Q: Which surface of the target does the binder cover? The target is a stage 0 sporulation protein A homolog from Eubacteriales, and the binder is a nanobody.

Target sequence: MRILIAEDDYVNRRFLFKFFSQYGDCDMVVNGEEAVQAFMFSVEEKDPYDVVCLDIMMPKLDGLKALKMINSIEKEKQITYENLSKKFVITALDNAKDVQNAFELGCEVYVTKPINTDKLIEVMKKLNLDIDDKK

Starting nanobody: EVQLVESGGGLVQPGGSLRLSCAASGFTFSSHRMSWVRQAPGKGLEWIGRISSSGSTLYNPSLKSLVTISRDNSKNTLYLQMNSLRAEDTATYYCATSEFGGPFPEGLDYWGQGTTVTVSS

A model of the two together, with the target as the first chain:
Amino acid sequence: MRILIAEDDYVNRRFLFKFFSQYGDCDMVVNGEEAVQAFMFSVEEKDPYDVVCLDIMMPKLDGLKALKMINSIEKEKQITYENLSKKFVITALDNAKDVQNAFELGCEVYVTKPINTDKLIEVMKKLNLDIDDKK
Amino acid sequence: EVQLVESGGGLVQPGGSLRLSCAASGFTFSSHRMSWVRQAPGKGLEWIGRISSSGSTLYNPSLKSLVTISRDNSKNTLYLQMNSLRAEDTATYYCATSEFGGPFPEGLDYWGQGTTVTVSS
């Protein structure tokens, strides 16, 4: 399983890496521009990320804009529904508009900070059925 | 202490091939993603690619046809194979890593001193 994590905060990035690395290979980027770049390169290598974890509040390019661009890459490359990356958002933003915007852009899980193991276990429960079907 | 030491640079003719090595110490090499980055004289950093702990590679598309990244975890060594070299490939080549960042230069914490490759007829 290939996992892309976009988080600019070192403490949160370390926590996310330690949790998700037990499920697969993680690439960790520190802004939304790097997230889009890494995703595009992975599609060009024909080894796309299975899971994309985005913080909304990032420098250079925020996580919602990054999510829009990643969706556009998948559409342009004609990625089938069953092969689409699973997107989830982990952020300090908790207002209803930001949550609704993220789900309209196709995120499957929205997690508010502070993060903890119980929240991330719930994320993995959402993903396990779809991840196992990729074989 | 984390140390990364590149070697294998030198003078090579256009069209030639070269393999660079990066000897790693002071951390668990087999658990770390590793990146190659280069800097041509008077230019900015150019990311070449990375190899994951499992051996999966990701390349800069502009360089993909010229390079192959590999690793030997038993020797704590990262490799960069370069083929069909051109004058524009003249640069200092660095290996780099991070515990919780990368693969791109902004997120890389530990860098080697670099090895210089000169492509000249």

A: It covers the target's strand from D25 to V29 and neighboring helices, which carry Y10, F17, F41 and E45. The surface mixes acidic and aromatic side chains. Numbering is sequential along each chain and follows no antibody scheme. All structures and outcomes here are computed predictions, untested by experiment.

Q: What does E106→Y do in the binder's CDR3?

A: Predicted affinity falls. E106 forms a salt bridge with the target's K60 and a hydrogen bond to its N31. Tyrosine lies against the target's E34 and hydrogen-bonds to K60, but this probably cannot replace the charge pair. The starting design remains the incumbent, the best so far and the parent of the next variant.

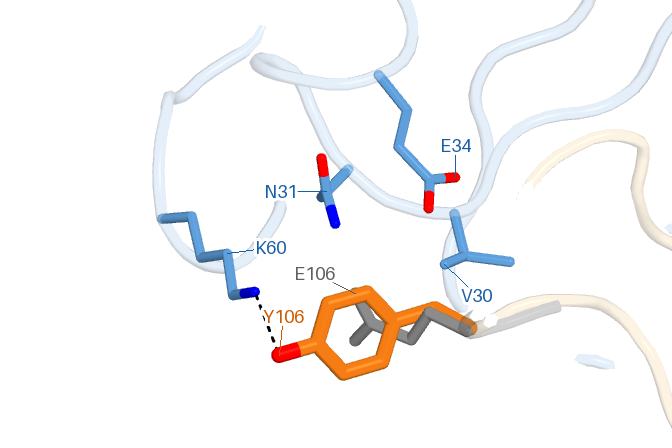
E106→Y near target N31, E34 and K60, with the old side chain gray, the new one orange and target residues blue. Here and below, any dashes link polar atoms that lie close in one sampled model; a bond that most other predictions lack is treated as absent in the text.

Q: And Y59→R, in CDR2?

A: Predicted affinity rises sharply. Tyrosine only grazes the target's F41 and E45, whereas arginine rests against E45, forms a salt bridge with it and adds a backbone hydrogen bond. A positive side chain seems to suit this acidic spot, even though the binder's K64 gives up its own salt bridge to E45. This variant becomes the incumbent.

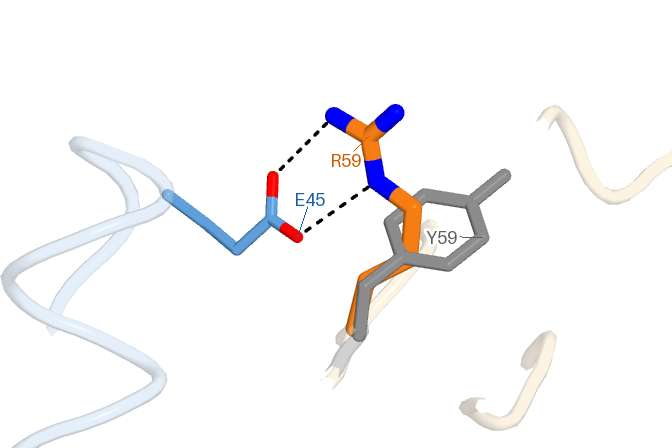
Y59→R beside target E45.

Q: What about F100→G in CDR3?

A: This variant is expected to be a weaker binder. The ring nestles among the target's Y10, R14, F17 and K18, while glycine keeps only the backbone hydrogen bond to R13. Lost packing is the likely cause.

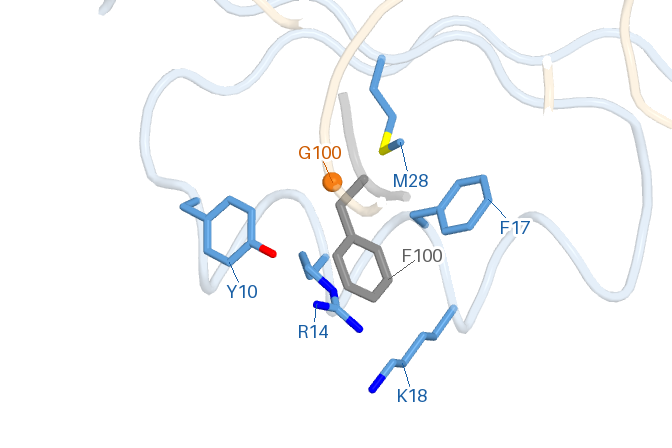
F100→G with target Y10, R14, F17 and K18.

Q: How does R50→Y fare in CDR2?

A: Predicted affinity is about the same, so the incumbent stays. The salt bridge to the target's D27 gives way to a hydrogen bond and packing with that residue, apparently a fair exchange.

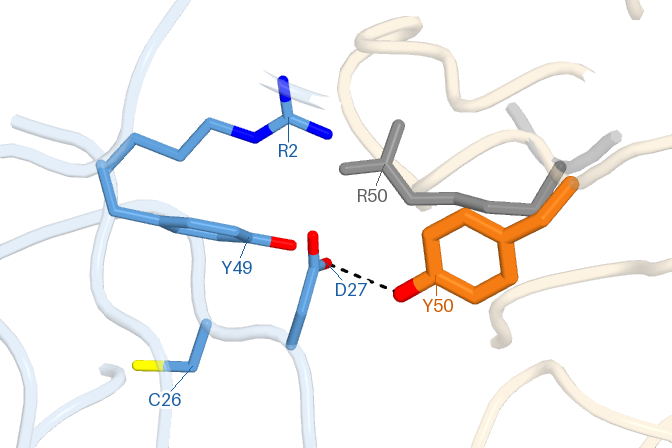
R50→Y near target R2, D27 and Y49.

Q: What happens with R59→H?

A: The modelled interaction is essentially unchanged, and R59 is kept. Histidine hydrogen-bonds to the target's E45 and retains the packing and backbone bond, while the binder's K64 recovers its salt bridge to E45. That may compensate for the arginine's charge.

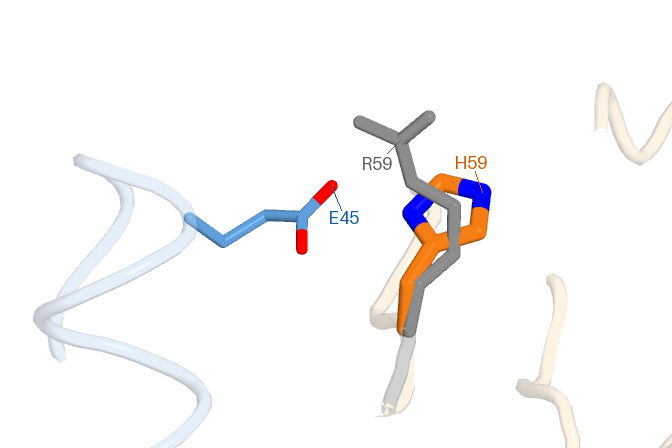
R59→H beside target E45.

Q: And next door, L58→A?

A: The modelled interface deteriorates badly. Leucine sits against the target's F41 and S42, which alanine does not reach. Hydrogen bonds from the binder's S52 and S56 also disappear, suggesting that leucine both covers a hydrophobic patch and helps seat CDR2.

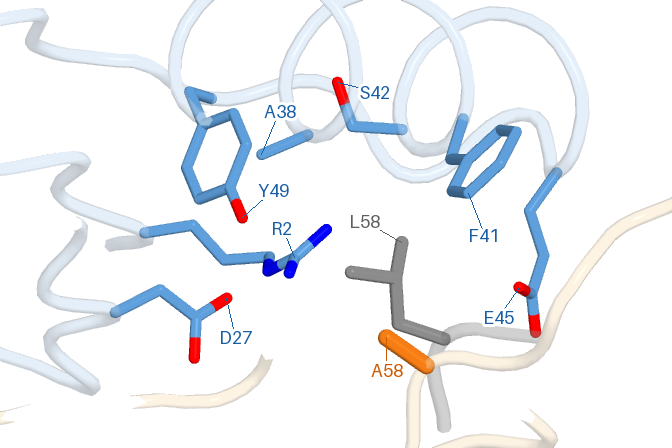
L58→A with target R2, F41, S42 and E45.

Q: What does R50→N give?

A: Predicted affinity is lower. The shorter asparagine scarcely meets the target's D27, and a new salt bridge from the binder's R33 does not make up the difference. Taken with the tyrosine result, this suggests that position 50 needs reach more than charge.

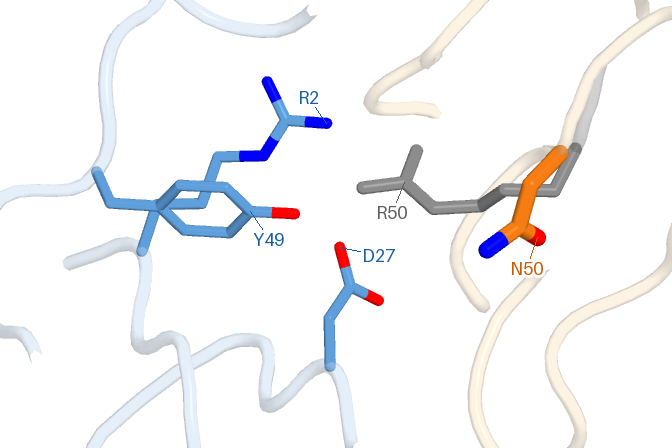
R50→N near target R2, D27 and Y49.

Q: What if R33→K in CDR1 comes with S56→Y and F100→P?

A: The modelled interaction gets much weaker. K33 keeps the bond to the target's C26 backbone and gains a salt bridge to D27. Y56 trades hydrogen bonds to the target's R2 and D47 for packing, and P100 retains only F17 of the phenylalanine's partners. Either loss could matter, but the substitutions cannot be judged separately.

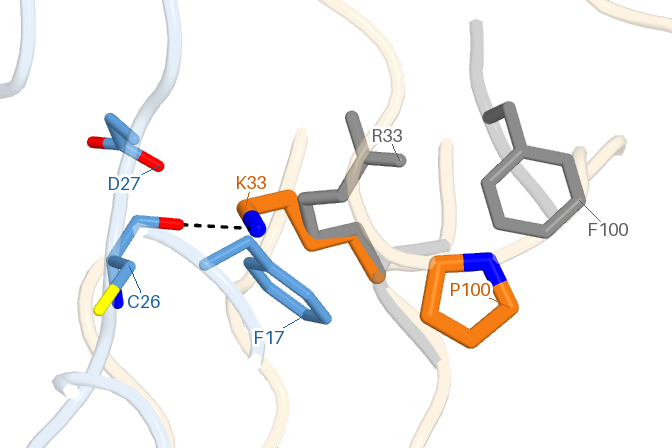
F100→P and R33→K near target F17, C26 and D27, with the old binder laid onto the new pose.

Q: How about S52→R, F100→W and F104→T together?

A: This is expected to be a far weaker binder. No reliable binding arrangement emerges, so the new contacts are unknown. In the incumbent, S52 hydrogen-bonds to the target's D25, F100 covers the F17 patch, and F104 lies against V29, E34, Q37, A38 and F41. All these sites change at once, so none can be singled out.

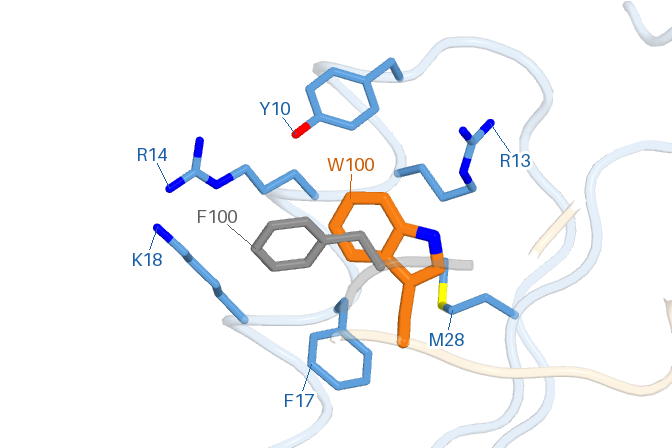
F100→W with target Y10, R14, F17 and K18.

Q: What does R33→Y do alone?

A: Predicted affinity holds about level, leaving the incumbent in place. Tyrosine preserves the hydrogen bond to the target's C26 backbone and adds packing there. A positive charge appears unnecessary at this position.

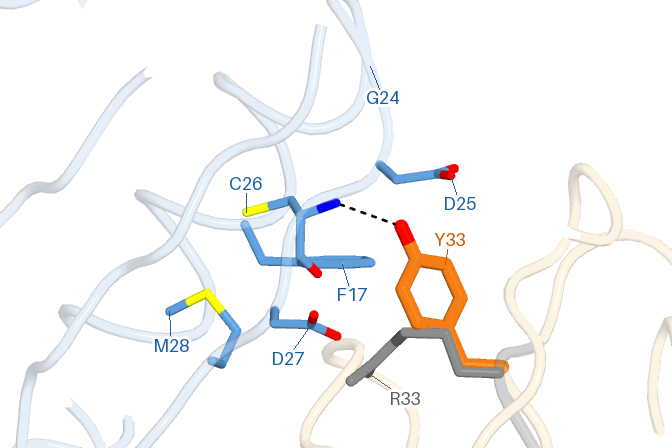
R33→Y near target F17, C26 and D27.

Q: And R59→E?

A: Predicted affinity falls steeply. The backbone hydrogen bond to the target's E45 survives, but the salt bridge is replaced by neighboring negative charges. Since histidine is tolerated here, repulsion is a likely contributor. The binder's S56 and K64 lose hydrogen bonds as well.

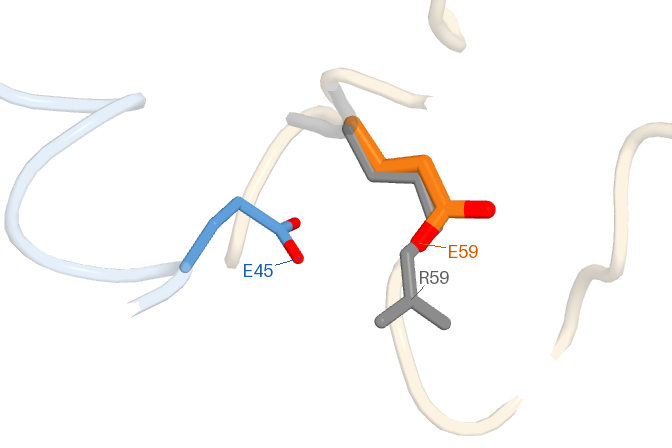
R59→E beside target E45.

Q: What comes of E106→W?

A: The modelled interface deteriorates. Tryptophan removes a like-charge approach to the target's E34, but hardly engages that residue and forfeits the salt bridge to K60. As with tyrosine, the lost charge pair seems to outweigh any relief from repulsion.

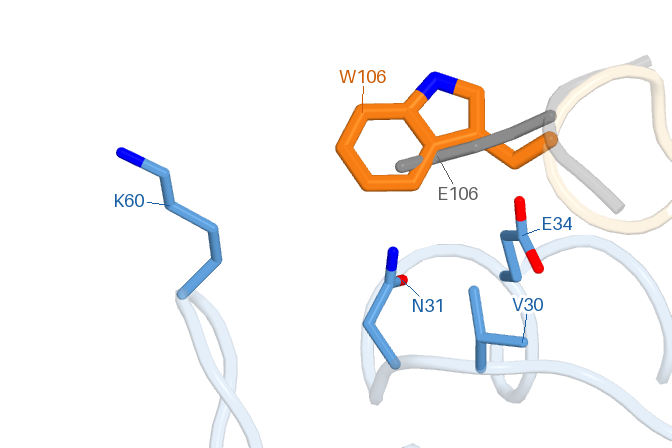
E106→W near target N31, E34 and K60.

Q: What about combining R50→G, G101→R and F104→S?

A: Predicted affinity is much lower. R101 gains a salt bridge to the target's E34, but G50 loses hold of D27, and S104 keeps only E34 from the broad patch under the ring. The losses plausibly dominate, though their shares are unknown.

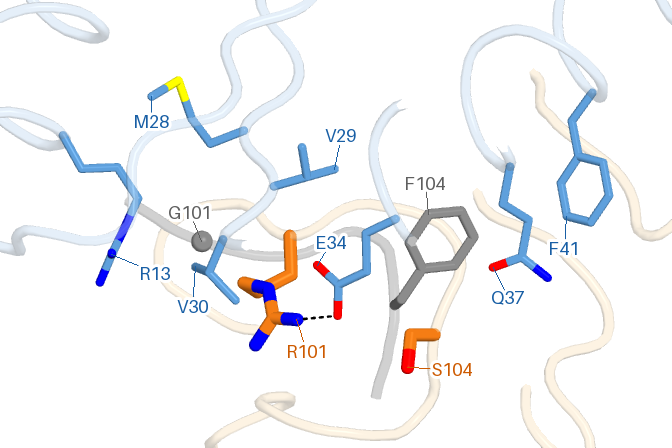
F104→S and G101→R with target V29, V30, E34, Q37 and F41.

Q: And G101→S by itself?

A: The modelled interaction is about as strong as before, and glycine stays. Serine hydrogen-bonds to the target's R13, which glycine merely brushes, but the binder's F100 loses its backbone bond to that residue. The changes may cancel.

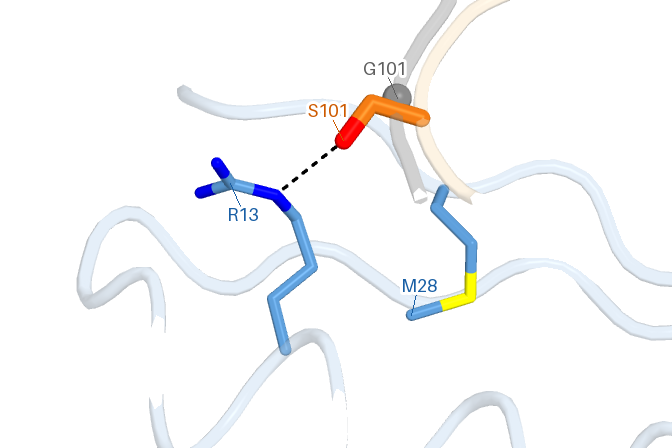
G101→S near target R13 and M28.

Q: How does a variant with R33→M, R59→K and E99→P compare?

A: Predicted affinity hardly moves, so none is carried forward. M33 loses the bond to the target's C26, K59 only skims E45, and position 99 stays at the fringe of F17. The contacts do not explain why this costs so little, though lysine does keep a positive charge near E45.

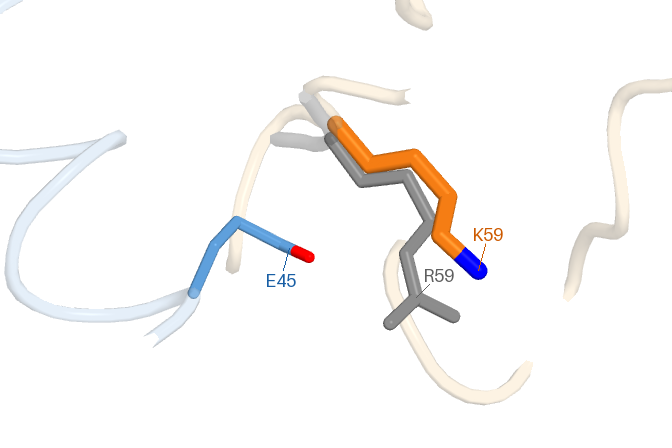
R59→K beside target E45.

Q: What of H32→N, T57→N and G102→A?

A: The modelled interface improves, and this variant becomes the incumbent. These positions make little or no target contact before or after. Nearby, the binder's G101 gains a backbone-to-backbone hydrogen bond with the target's M28, P103 settles against V29, and R33 forms a salt bridge with D27. The loops may sit more favorably, but no single substitution can be credited.

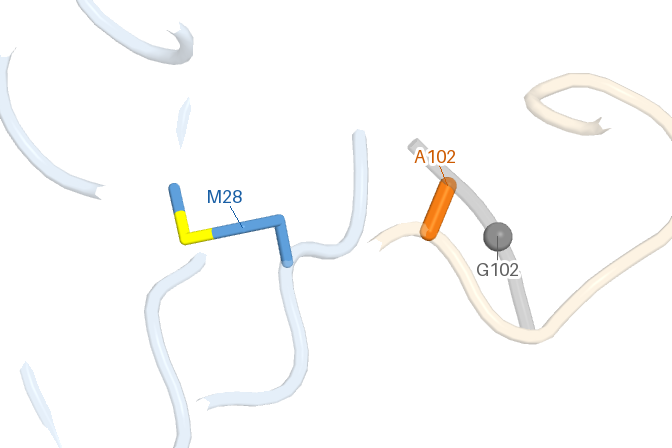
G102→A beside target M28.

Q: What does R33→P do on that background?

A: Predicted affinity rises, making this the new incumbent. Arginine's hydrogen bond to the target's C26 and salt bridge to D27 both vanish, and proline only grazes F17, so the contacts do not account for the gain. Proline might stiffen CDR1 in a useful shape, but that is conjecture.

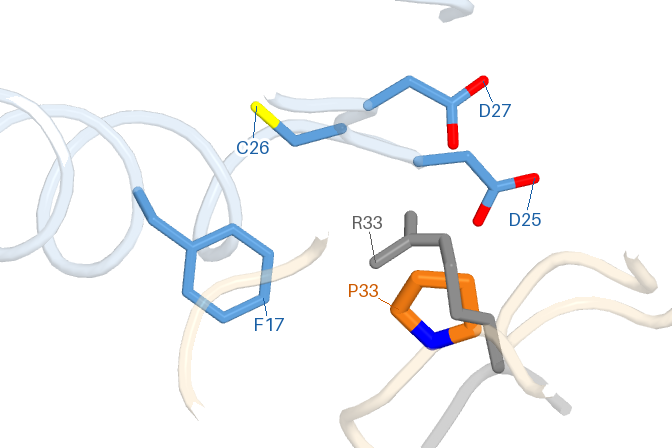
R33→P near target F17, C26 and D27.

Q: And P33→Y with S53→H and F100→Q?

A: The modelled interaction gets weaker. Y33 restores the bond to the target's C26 backbone, but H53 loses serine's hydrogen bonds to D25 and K135. Q100 touches the target's F17 and M28 while leaving Y10 and R14, and the binder's E106 loses its salt bridge. Any of the substitutions could contribute.

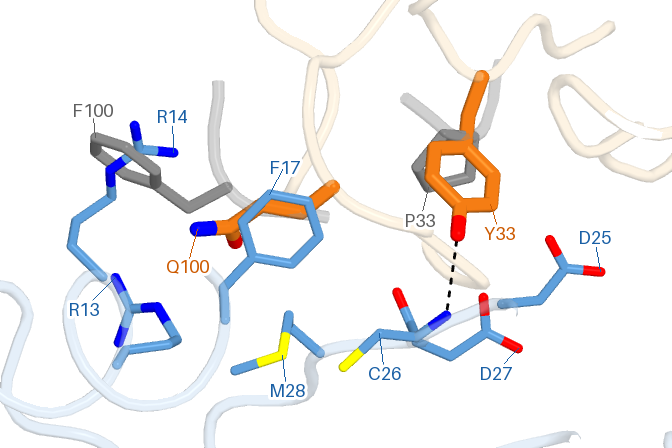
F100→Q and P33→Y with target R14, F17, C26 and M28.

Q: Which design comes out best overall?

A: The incumbent carrying H32→N, R33→P, T57→N, Y59→R and G102→A. It is expected to be a much stronger binder than the starting design, and its interface is predicted with confidence.

Final nanobody: EVQLVESGGGLVQPGGSLRLSCAASGFTFSSNPMSWVRQAPGKGLEWIGRISSSGSNLRNPSLKSLVTISRDNSKNTLYLQMNSLRAEDTATYYCATSEFGAPFPEGLDYWGQGTTVTVSS

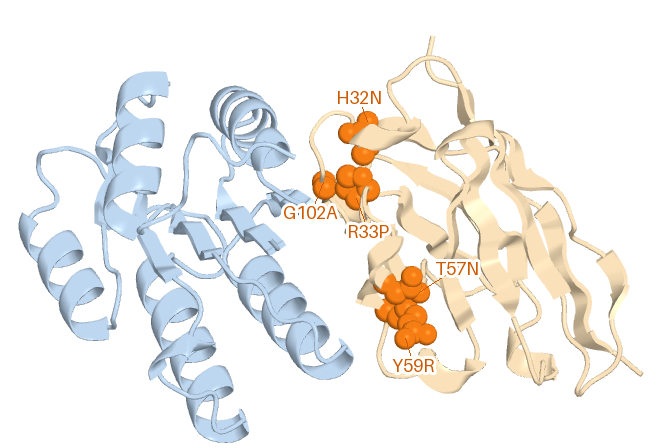
The whole final complex, with the target pale blue, the binder pale orange and side chains that differ from the start as orange spheres.

Q: So what does this target want from a binder?

A: The predictions favor hydrophobic anchors with polar partners around them. The binder's L58 covers the target's F41, and F100 covers Y10, R14 and F17; trimming either lowers predicted affinity. F104 spans the target's V29, A38 and F41 and looks like another anchor, although it changes only alongside other substitutions.

Among polar positions, the predictions favor arginine at binder position 59, facing the target's E45, with histidine about as good. Position 50 does best with a side chain that reaches the target's D27, such as arginine or tyrosine, and 106 with glutamate for the target's K60. In the final design, small CDR2 serines supply hydrogen bonds to the target's D25, R2 and D47. Proline is favored at binder position 33 despite making little contact. The choices to avoid are an acid or tyrosine at 59, aromatics at 106, and short side chains at 50, 58 or 100.